# Designing a minibinder against histidinol-phosphatase

This site on histidinol-phosphatase presented a mixed chemical problem. A helical stretch rich in tyrosine and leucine lay beside loops bearing charged and polar groups, and an 88-residue minibinder had to accommodate both. All structures and binding effects described here were computed, and none was measured.

Target sequence: MRLALFDLDNTLLGGDSDHAWGDYLCERGFLDPIAYKTRNDEFYQDYLAGKLDNAAYLNFCLEILGRTEMAVLDAWHSDYMRDCIEPIVLPQALELLKKHRDAGDKLVIITATNRFVTAPIAARLGVETLIATECEMVDGRYSGRSTDIPCFREGKVTRLNRWLEETGYSLDDSYFYSDSMNDLPLLEQVANPVAVDPDPNLRAEAEKRGWPVISLRG

Starting binder: GEEEIRKSLAEIFNSELLSEEEREVFKSALKKYFIGAEEETDELYASFVYYIIEELPELSPELREQLIEFARRFPSPEKREDVIRRLR

Predicted structure:
């Protein structure tokens, strides 16, 4: 069975689901927008000073999950899906997913955005397999911390290779769709890399390498 | 190197002349391309600038000039010239 791999944000969606989740929480008053923005700015300043602890930043993004009841999180996510995600689901992305599904391909979303945010989005898109940045769970609740290797850049390749070993799938004849130079390590590993609505730098790289450039937005 | 690049980014991040929209797009670009990355390349620096150009309806003169100054610090002369051309 041939693999069809997809990045999520700015590829299948017309925006960034992690950013939209933060905005949703602030707009609904579930986070104090001033405190959240101030703390977030401190992490950006730590990055710029060469001092960023990446795990601490992920944990900052996830801490609200650890202090909120699961039923409340589910209700918030349902509202977020309706108000923030549904408007940015791209009709042409649904057509592309259908094309691969009809061909008998195994569909996989592989994304840097965490599993809490992205699992219901993957379900909405009809994609059963999700490889995402993982949120630690303890006794059926989120701890507020990340776990495992972040599914970002080279980490996407590491996470995919583990999944291939566990499942027995191969990258033979595989596809990968992405908008971002961040995904160059994985684009280089698949048989059919495809640049989707890419920035000018990935567009130029795709043209140089003979990779298709497509749009799902127009 | 990296230290000079990050110093330039810090000058933009701390600028009081950016609009709220410009500041939010700048932060989104930092998150997309640099936070969590183990190495930074001229390709990522260029992609960072292109993302900002594409996400904003227009660049203020202040942000445009700051991005030009940032691009002048790229190690690759080719990437410097390409990015600066797009900012003009």
């Amino acid at each position: 069975m041939r693999l069809a791999l997809f990045d999520l944000d700015n590829t299948l969606l017309g925006g960034d689901s992690d950013h939209a989740w933060g905005d949703y929480l602030c707009e609904r008053g579930f986070l104090d927008p001033i405190a959240y923005k101030t703390r977030n700015d401190e992490f950006y300043q730590d990055y710029l000073a060469g001092k960023l602890d990446n795990a601490a930043y992920l944990n900052f993004c996830l801490e609200i999950l650890g202090r909120t009841e699961m039923a409340v999180l589910d209700a918030w996510h349902s509202d977020y899906m309706r108000d923030c995600i549904e408007p940015i689901v791209l009709p042409q992305a649904l057509e592309l997913l259908k094309k691969h599904r009809d061909a008998g391909d195994k569909l996989v979303i592989i994304t840097a955005t965490n599993r809490f945010v992205t699992a219901p989005i993957a379900a909405r898109l009809g994609v059963e397999t999700l490889i995402a940045t993982e949120c630690e769970m303890v006794d059926g609740r989120y701890s507020g911390r990340s776990t495992d290797i972040p599914c970002f850049r080279e980490g996407k390749v590491t996470r995919l290779n583990r999944w291939l070993e566990e499942t027995g799938y191969s990258l033979d004849d595989s596809y990968f769709y992405s908008d971002s130079m961040n995904d160059l390590p994985l684009l280089e590993q698949v048989a059919n890399p495809v640049a989707v609505d890419p920035d000018p730098n990935l567009r130029a790289e795709a043209e140089k390498r003979g990779w298709p450039v497509i749009s799902l937005r127009g | 190197g990296e230290e000079e690049i990050r110093k330039s980014l810090a000058e933009i991040f701390n600028s009081e002349l950016l609009s709220e929209e410009e500041r939010e797009v700048f932060k989104s670009a930092l998150k997309k391309y640099f936070i969590g990355a183990e190495e930074e390349t001229d390709e990522l620096y260029a992609s960072f600038v292109y993302y900002i150009i594409e996400e904003l309806p227009e660049l203020s003169p202040e942000l445009r000039e700051q991005l030009i100054e940032f691009a002048r610090r790229f190690p690759s002369p080719e990437k410097r010239e390409d990015v600066i051309r797009r900012l003009r």

Each mutant was made from the current lead, initially the starting binder, and compared with it. Mutations were always in the binder.

## Aspartate in place of Leu44

Leu44, in helix 3, only grazed the target's Arg153 and Asn182. With aspartate there, predicted binding was about the same, and the mutation was not kept. Asp44 formed a salt bridge with Arg153, perhaps offset by lost contacts with target Lys37 and Pro200.

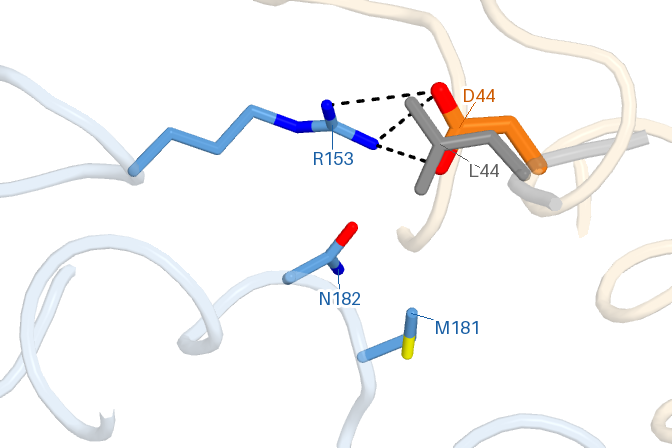
Aspartate (orange) in place of Leu44 (gray), with target Arg153, Met181 and Asn182 in blue. Only one of the repeated predictions is pictured each time, with dashes for its possible hydrogen bonds; a bond that most other predictions lack is treated as absent in the text.

## Leucine in place of Phe13

Phe13, in helix 1, lay against target Asp41, Tyr44, Gln45 and Leu48. Leucine made predicted binding weaker. No reliable bound arrangement emerged, but the smaller side chain may have covered this surface less well.

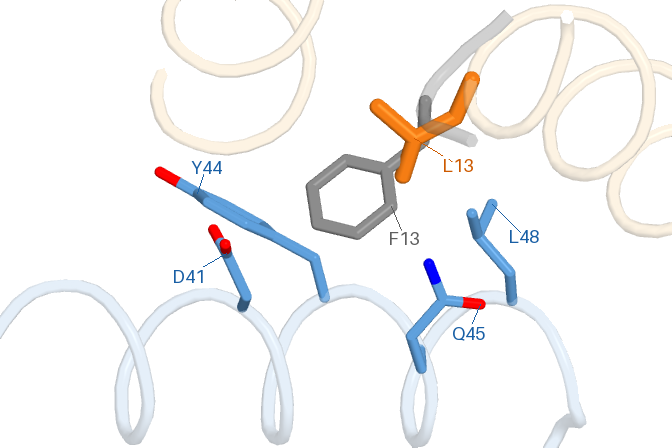
Leucine in place of Phe13, near target Asp41, Tyr44, Gln45 and Leu48.

## Leucine in place of Phe13, tyrosine in place of Glu24

This mutant combined removal of the same ring with replacement of Glu24, which in helix 2 had paired with target Lys37. Predicted binding was weaker than the current lead's. The binder's placement remained uncertain, and tyrosine evidently did not rescue the leucine mutation.

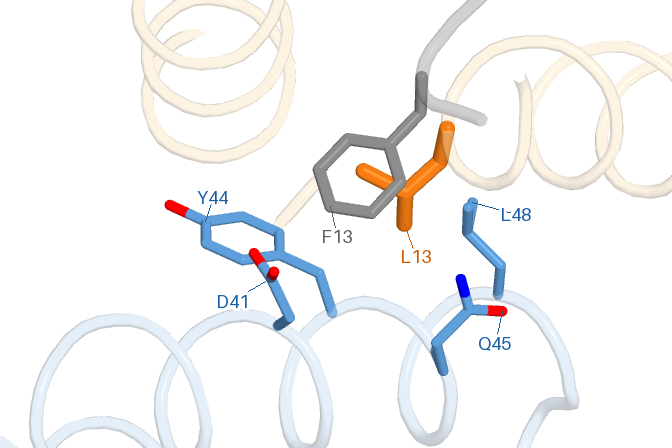
Leucine in place of Phe13 in the double mutant, with target Asp41, Tyr44, Gln45 and Leu48.

## Tyrosine in place of Phe34, lysine in place of Ile35

Phe34, ending helix 2, touched target Tyr47, while Ile35 in the following loop nestled among target Tyr44, Tyr47, Leu52 and Tyr57. The pair gave far weaker predicted binding, with no dependable model of the complex. Burying lysine's charge among hydrophobic groups was a plausible cause, although neither mutation was tested alone.

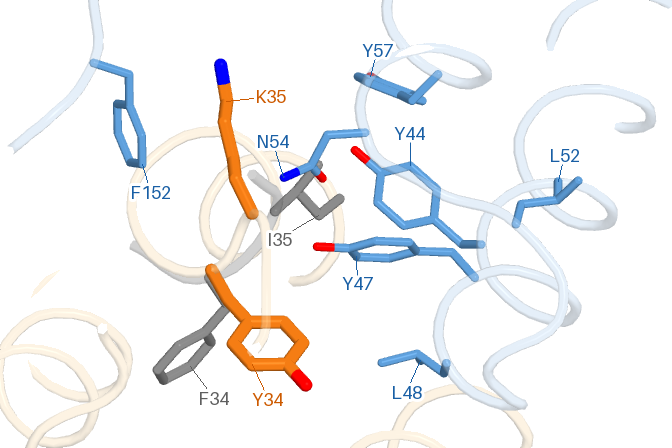
Tyrosine in place of Phe34 and lysine in place of Ile35, near target Tyr44, Tyr47, Leu52 and Tyr57.

## Tyrosine in place of Lys27, isoleucine in place of Ala37

Lys27, in helix 2, formed a salt bridge with target Asp41, touched Tyr44 and sat near the like-charged Lys37. The binder's loop residue Ala37 rested on target Arg153. Predicted binding became far weaker, and the complex could not be modelled with confidence. Either bulkier side chain might have crowded the interface.

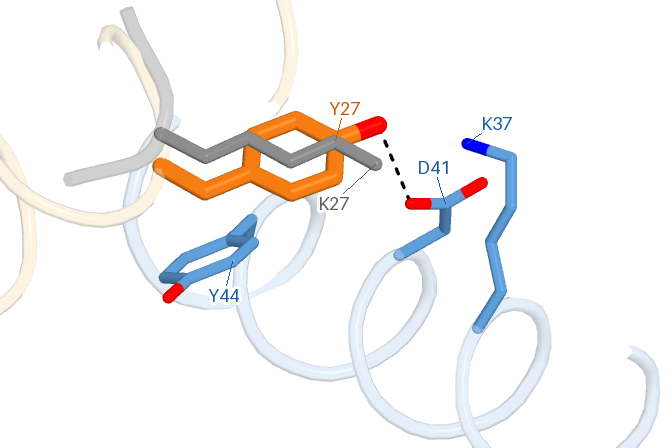
Tyrosine in place of Lys27, beside target Lys37, Asp41 and Tyr44.

## Alanine in place of Phe13

Alanine removed the ring that covered target Asp41, Tyr44, Gln45 and Leu48. Weaker predicted binding followed, without a trustworthy bound structure. Together with the leucine result, this suggested that the position needed a broad aromatic surface.

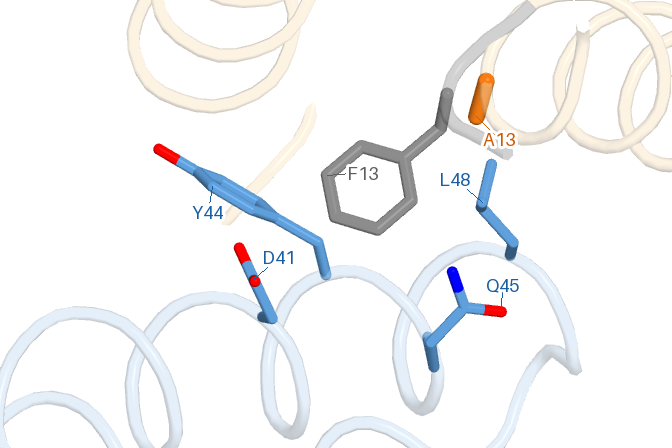
Alanine in place of Phe13, facing target Asp41, Tyr44, Gln45 and Leu48.

## Aspartate in place of Glu20, lysine in place of Arg86

Glu20 in helix 2 and Arg86 in helix 5 merely brushed target Lys37 and Pro200, respectively. Predicted binding hardly moved, and the current lead stayed. Neither new residue held a steady contact, and the binder's Glu24 lost its salt bridge. These peripheral positions apparently tolerated mutations that conserved charge.

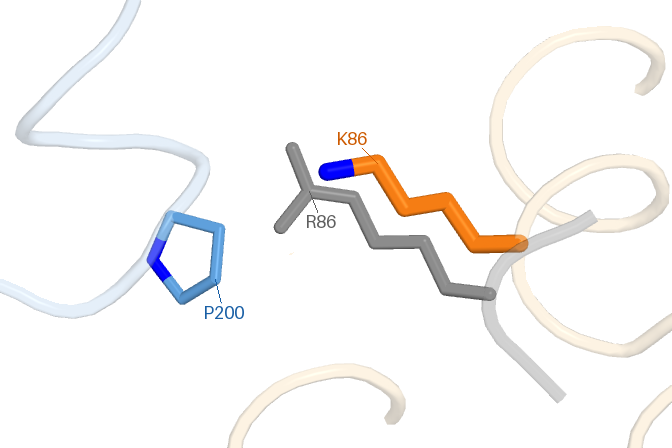
Lysine in place of Arg86, near target Pro200.

## Arginine in place of Lys32

Lys32, in helix 2, made a salt bridge with target Asp179 and a backbone hydrogen bond to Asn182. Arginine gave stronger predicted binding, and this mutant became the current lead. Both interactions persisted, so the contacts alone did not explain the gain. Arginine's flat guanidinium group may have met the carboxylate with better geometry.

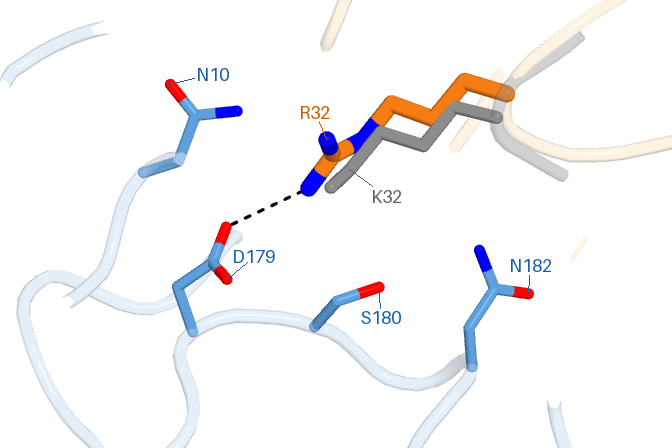
Arginine in place of Lys32, with target Asn10, Asp179, Ser180 and Asn182.

## Asparagine in place of Lys27, aspartate in place of Leu44

Lys27 still engaged target Asp41 and Tyr44, while Leu44 skimmed target Arg153, Asn182 and Asn201. Predicted binding was stronger, and both mutations were carried forward.

Asn27 kept the Tyr44 contact but gave up the salt bridge. Asp44 paired with Arg153, which also exchanged a backbone hydrogen bond with the binder's Glu39 for one with its Tyr33. Since Asp44 alone had been neutral, removing a positive charge near target Lys37 may have mattered. That earlier test lacked Arg32, however, so the credit remained unresolved.

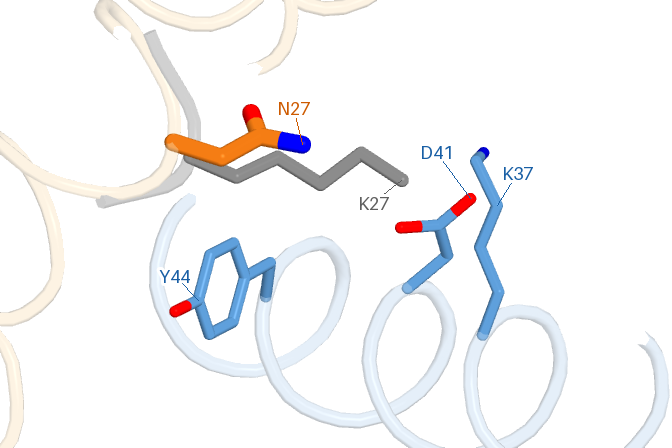
Asparagine in place of Lys27, beside target Lys37, Asp41 and Tyr44.

## Histidine in place of Lys31, aspartate in place of Glu43

Lys31, in helix 2, paired with target Asp18. Glu43, in helix 3, leaned on target Met181 and made a backbone hydrogen bond to Asn201. This combination left predicted binding weaker. Asp43 retained both contacts, whereas His31 traded the salt bridge for packing against target Tyr57. That trade may have been costly, though the shorter acid could also have contributed.

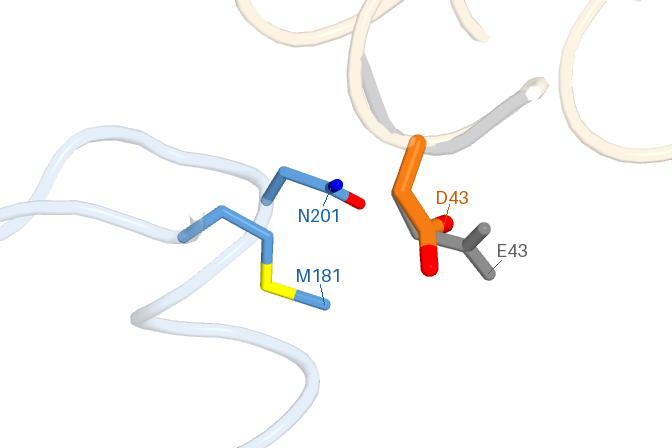
Aspartate in place of Glu43, near target Met181 and Asn201.

## Phenylalanine in place of Ile35

Ile35 occupied the pocket lined by target Tyr44, Tyr47, Leu52 and Tyr57. Predicted binding grew stronger, and phenylalanine joined the current lead. The ring kept those neighbours and also reached target Phe43, probably filling the pocket more completely. Nearby, the binder's Leu30 shifted from Tyr44 to Tyr47, and its Lys31 settled against Tyr44 while losing the Asp18 salt bridge.

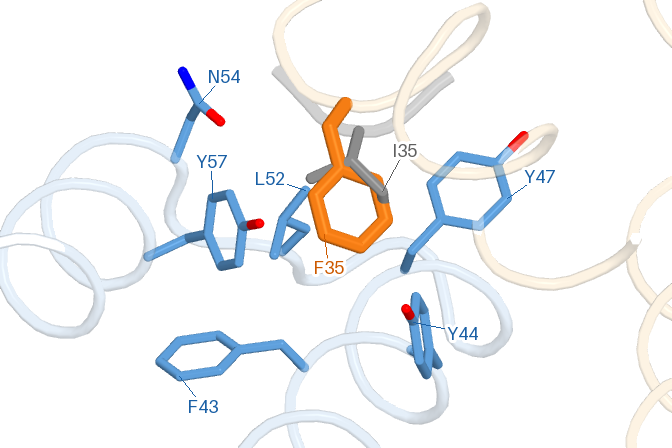
Phenylalanine in place of Ile35, among target Phe43, Tyr44, Tyr47, Leu52 and Tyr57.

## Tyrosine in place of Phe13

Tyrosine added a hydroxyl to the ring lying on target Asp41, Tyr44, Gln45 and Leu48. The result was stronger predicted binding and a new current lead. Tyr13 hydrogen-bonded to Asp41 while staying against Tyr44 and Leu48, and the binder's Lys31 gained a hydrogen bond to target Asn40. A ring with a polar tip seemed to suit this hydrophobic patch with its acidic edge.

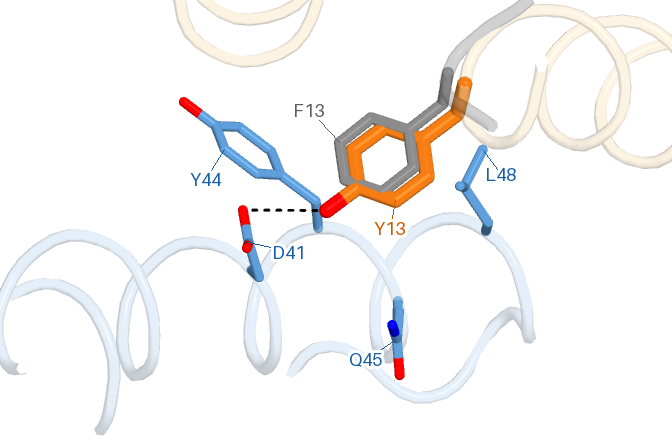
Tyrosine in place of Phe13, with target Asp41, Tyr44, Gln45 and Leu48.

## Methionine in place of Leu30

Leu30, in helix 2, rested against target Tyr47. Methionine left predicted binding essentially unchanged and was not retained. It reached target Tyr44 and Leu48 as well, but the binder's Lys31 lost hydrogen bonds to Asn40 and Tyr44 while regaining its salt bridge. Gains and losses may have cancelled.

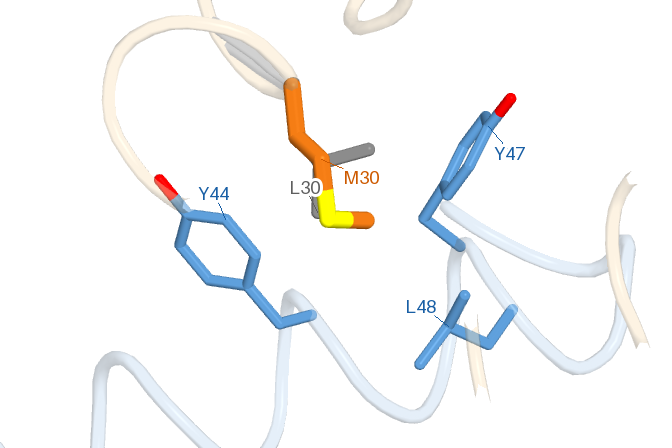
Methionine in place of Leu30, near target Tyr44, Tyr47 and Leu48.

## Proline in place of Asp44

Asp44 held the salt bridge from helix 3 to target Arg153. With proline, predicted binding was weaker. Pro44 made only glancing contacts, and hydrogen bonds from the binder's Lys31 and Tyr33 disappeared, despite some new contacts elsewhere. Leucine had matched aspartate without a salt bridge, so proline's rigid backbone, which lacks an amide hydrogen, may have been the larger problem.

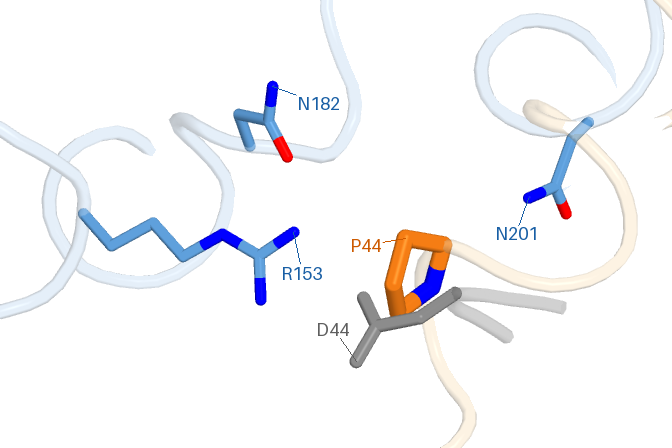
Proline in place of Asp44, beside target Arg153, Asn182 and Asn201.

## Tyrosine in place of Gly36

The loop residue Gly36 lightly touched target Leu52, Asn54 and Phe152. Predicted binding came out weaker, even though Tyr36 packed against target Tyr57 and Phe152. Glycine permits backbone angles that other residues resist, so loop strain may have outweighed the added contact.

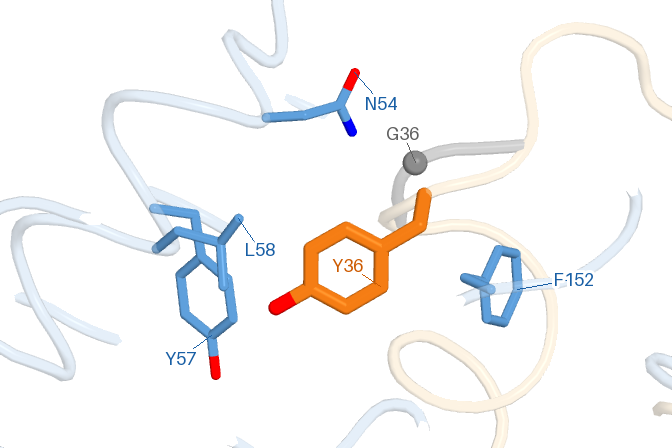
Tyrosine in place of Gly36, with target Asn54, Tyr57, Leu58 and Phe152.

## Valine in place of Phe35

Phe35 contacted target Phe43, Tyr44, Tyr47, Leu52 and Tyr57. Valine made predicted binding far weaker. It no longer reached Phe43, and the binder's Leu30 and Lys31 also lost contacts. Alongside the isoleucine comparison, this suggested that smaller side chains underfilled the pocket.

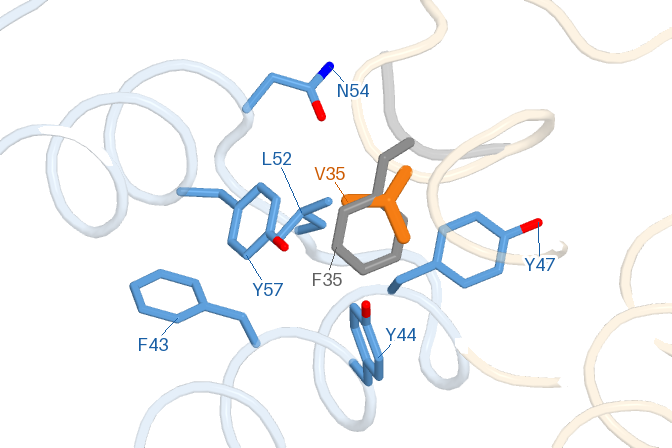
Valine in place of Phe35, among target Phe43, Tyr44, Tyr47, Leu52 and Tyr57.

## Tyrosine in place of Leu9

Leu9, in helix 1, had only marginal contact with target Tyr47 and Leu48. Far weaker binding was predicted for the mutant, which had no well-defined placement on the target. The larger ring may have disturbed packing between the binder's own helices.

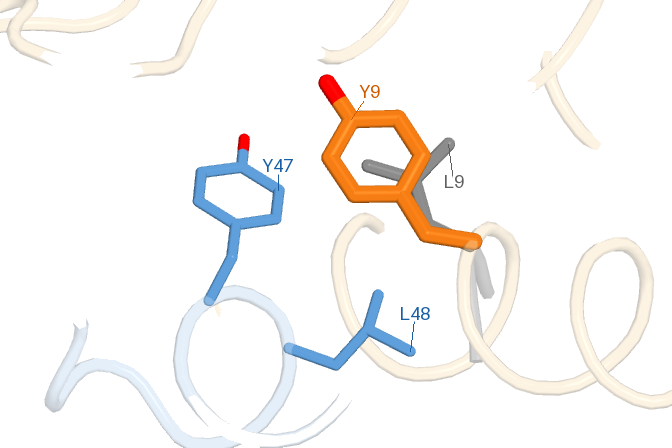
Tyrosine in place of Leu9, near target Tyr47 and Leu48.

## Aspartate in place of Leu30

Leu30 offered a nonpolar surface to target Tyr47. With aspartate, predicted binding was far weaker, and no convincing complex emerged. Since methionine had been tolerated, the likely cost was stripping water from a charge in hydrophobic surroundings.

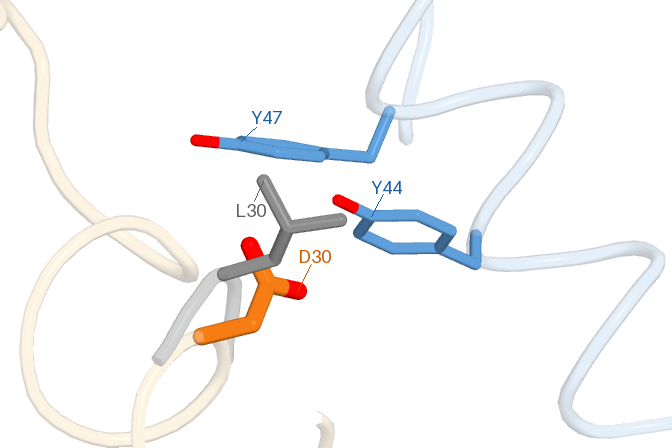
Aspartate in place of Leu30, beside target Tyr44 and Tyr47.

## The final design and what the target wanted

The best design was the mutant that introduced Tyr13, which also carried Asn27, Arg32, Phe35 and Asp44. Its predicted binding was far stronger than the starting binder's, and its interface was modelled with confidence.

Final binder: GEEEIRKSLAEIYNSELLSEEEREVFNSALKRYFFGAEEETDEDYASFVYYIIEELPELSPELREQLIEFARRFPSPEKREDVIRRLR

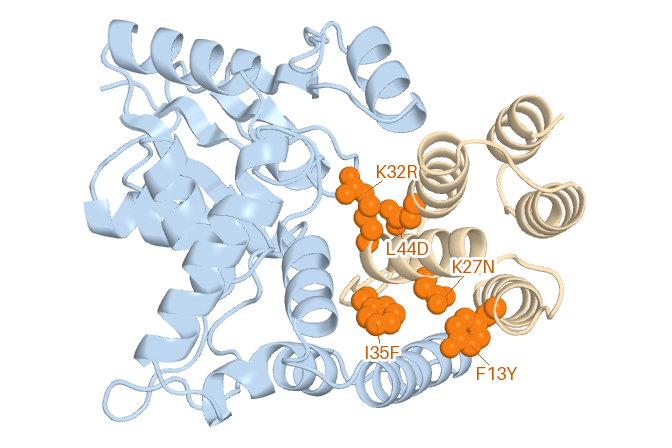
The final complex, with the target pale blue, the binder pale orange and the mutated side chains as orange spheres.

The predictions favored aromatic anchors on the target's helical patch: phenylalanine at binder position 35, reaching target Phe43, and tyrosine at position 13, covering target Tyr44 and Leu48 while hydrogen-bonding to Asp41. Position 30 suited a hydrophobic chain such as leucine or methionine. On the polar side, they favored arginine at position 32 against target Asp179. Asparagine at 27 and aspartate at 44, the latter facing target Arg153, were favored as a pair.

The predictions argued against shrinking either anchor, placing aspartate at position 30 or proline at 44, and putting bulky tyrosine at 9 or 36. Charge at position 35 also looked unfavorable, though it was tested only in a double mutant. Extra contacts alone did not guarantee stronger predicted binding.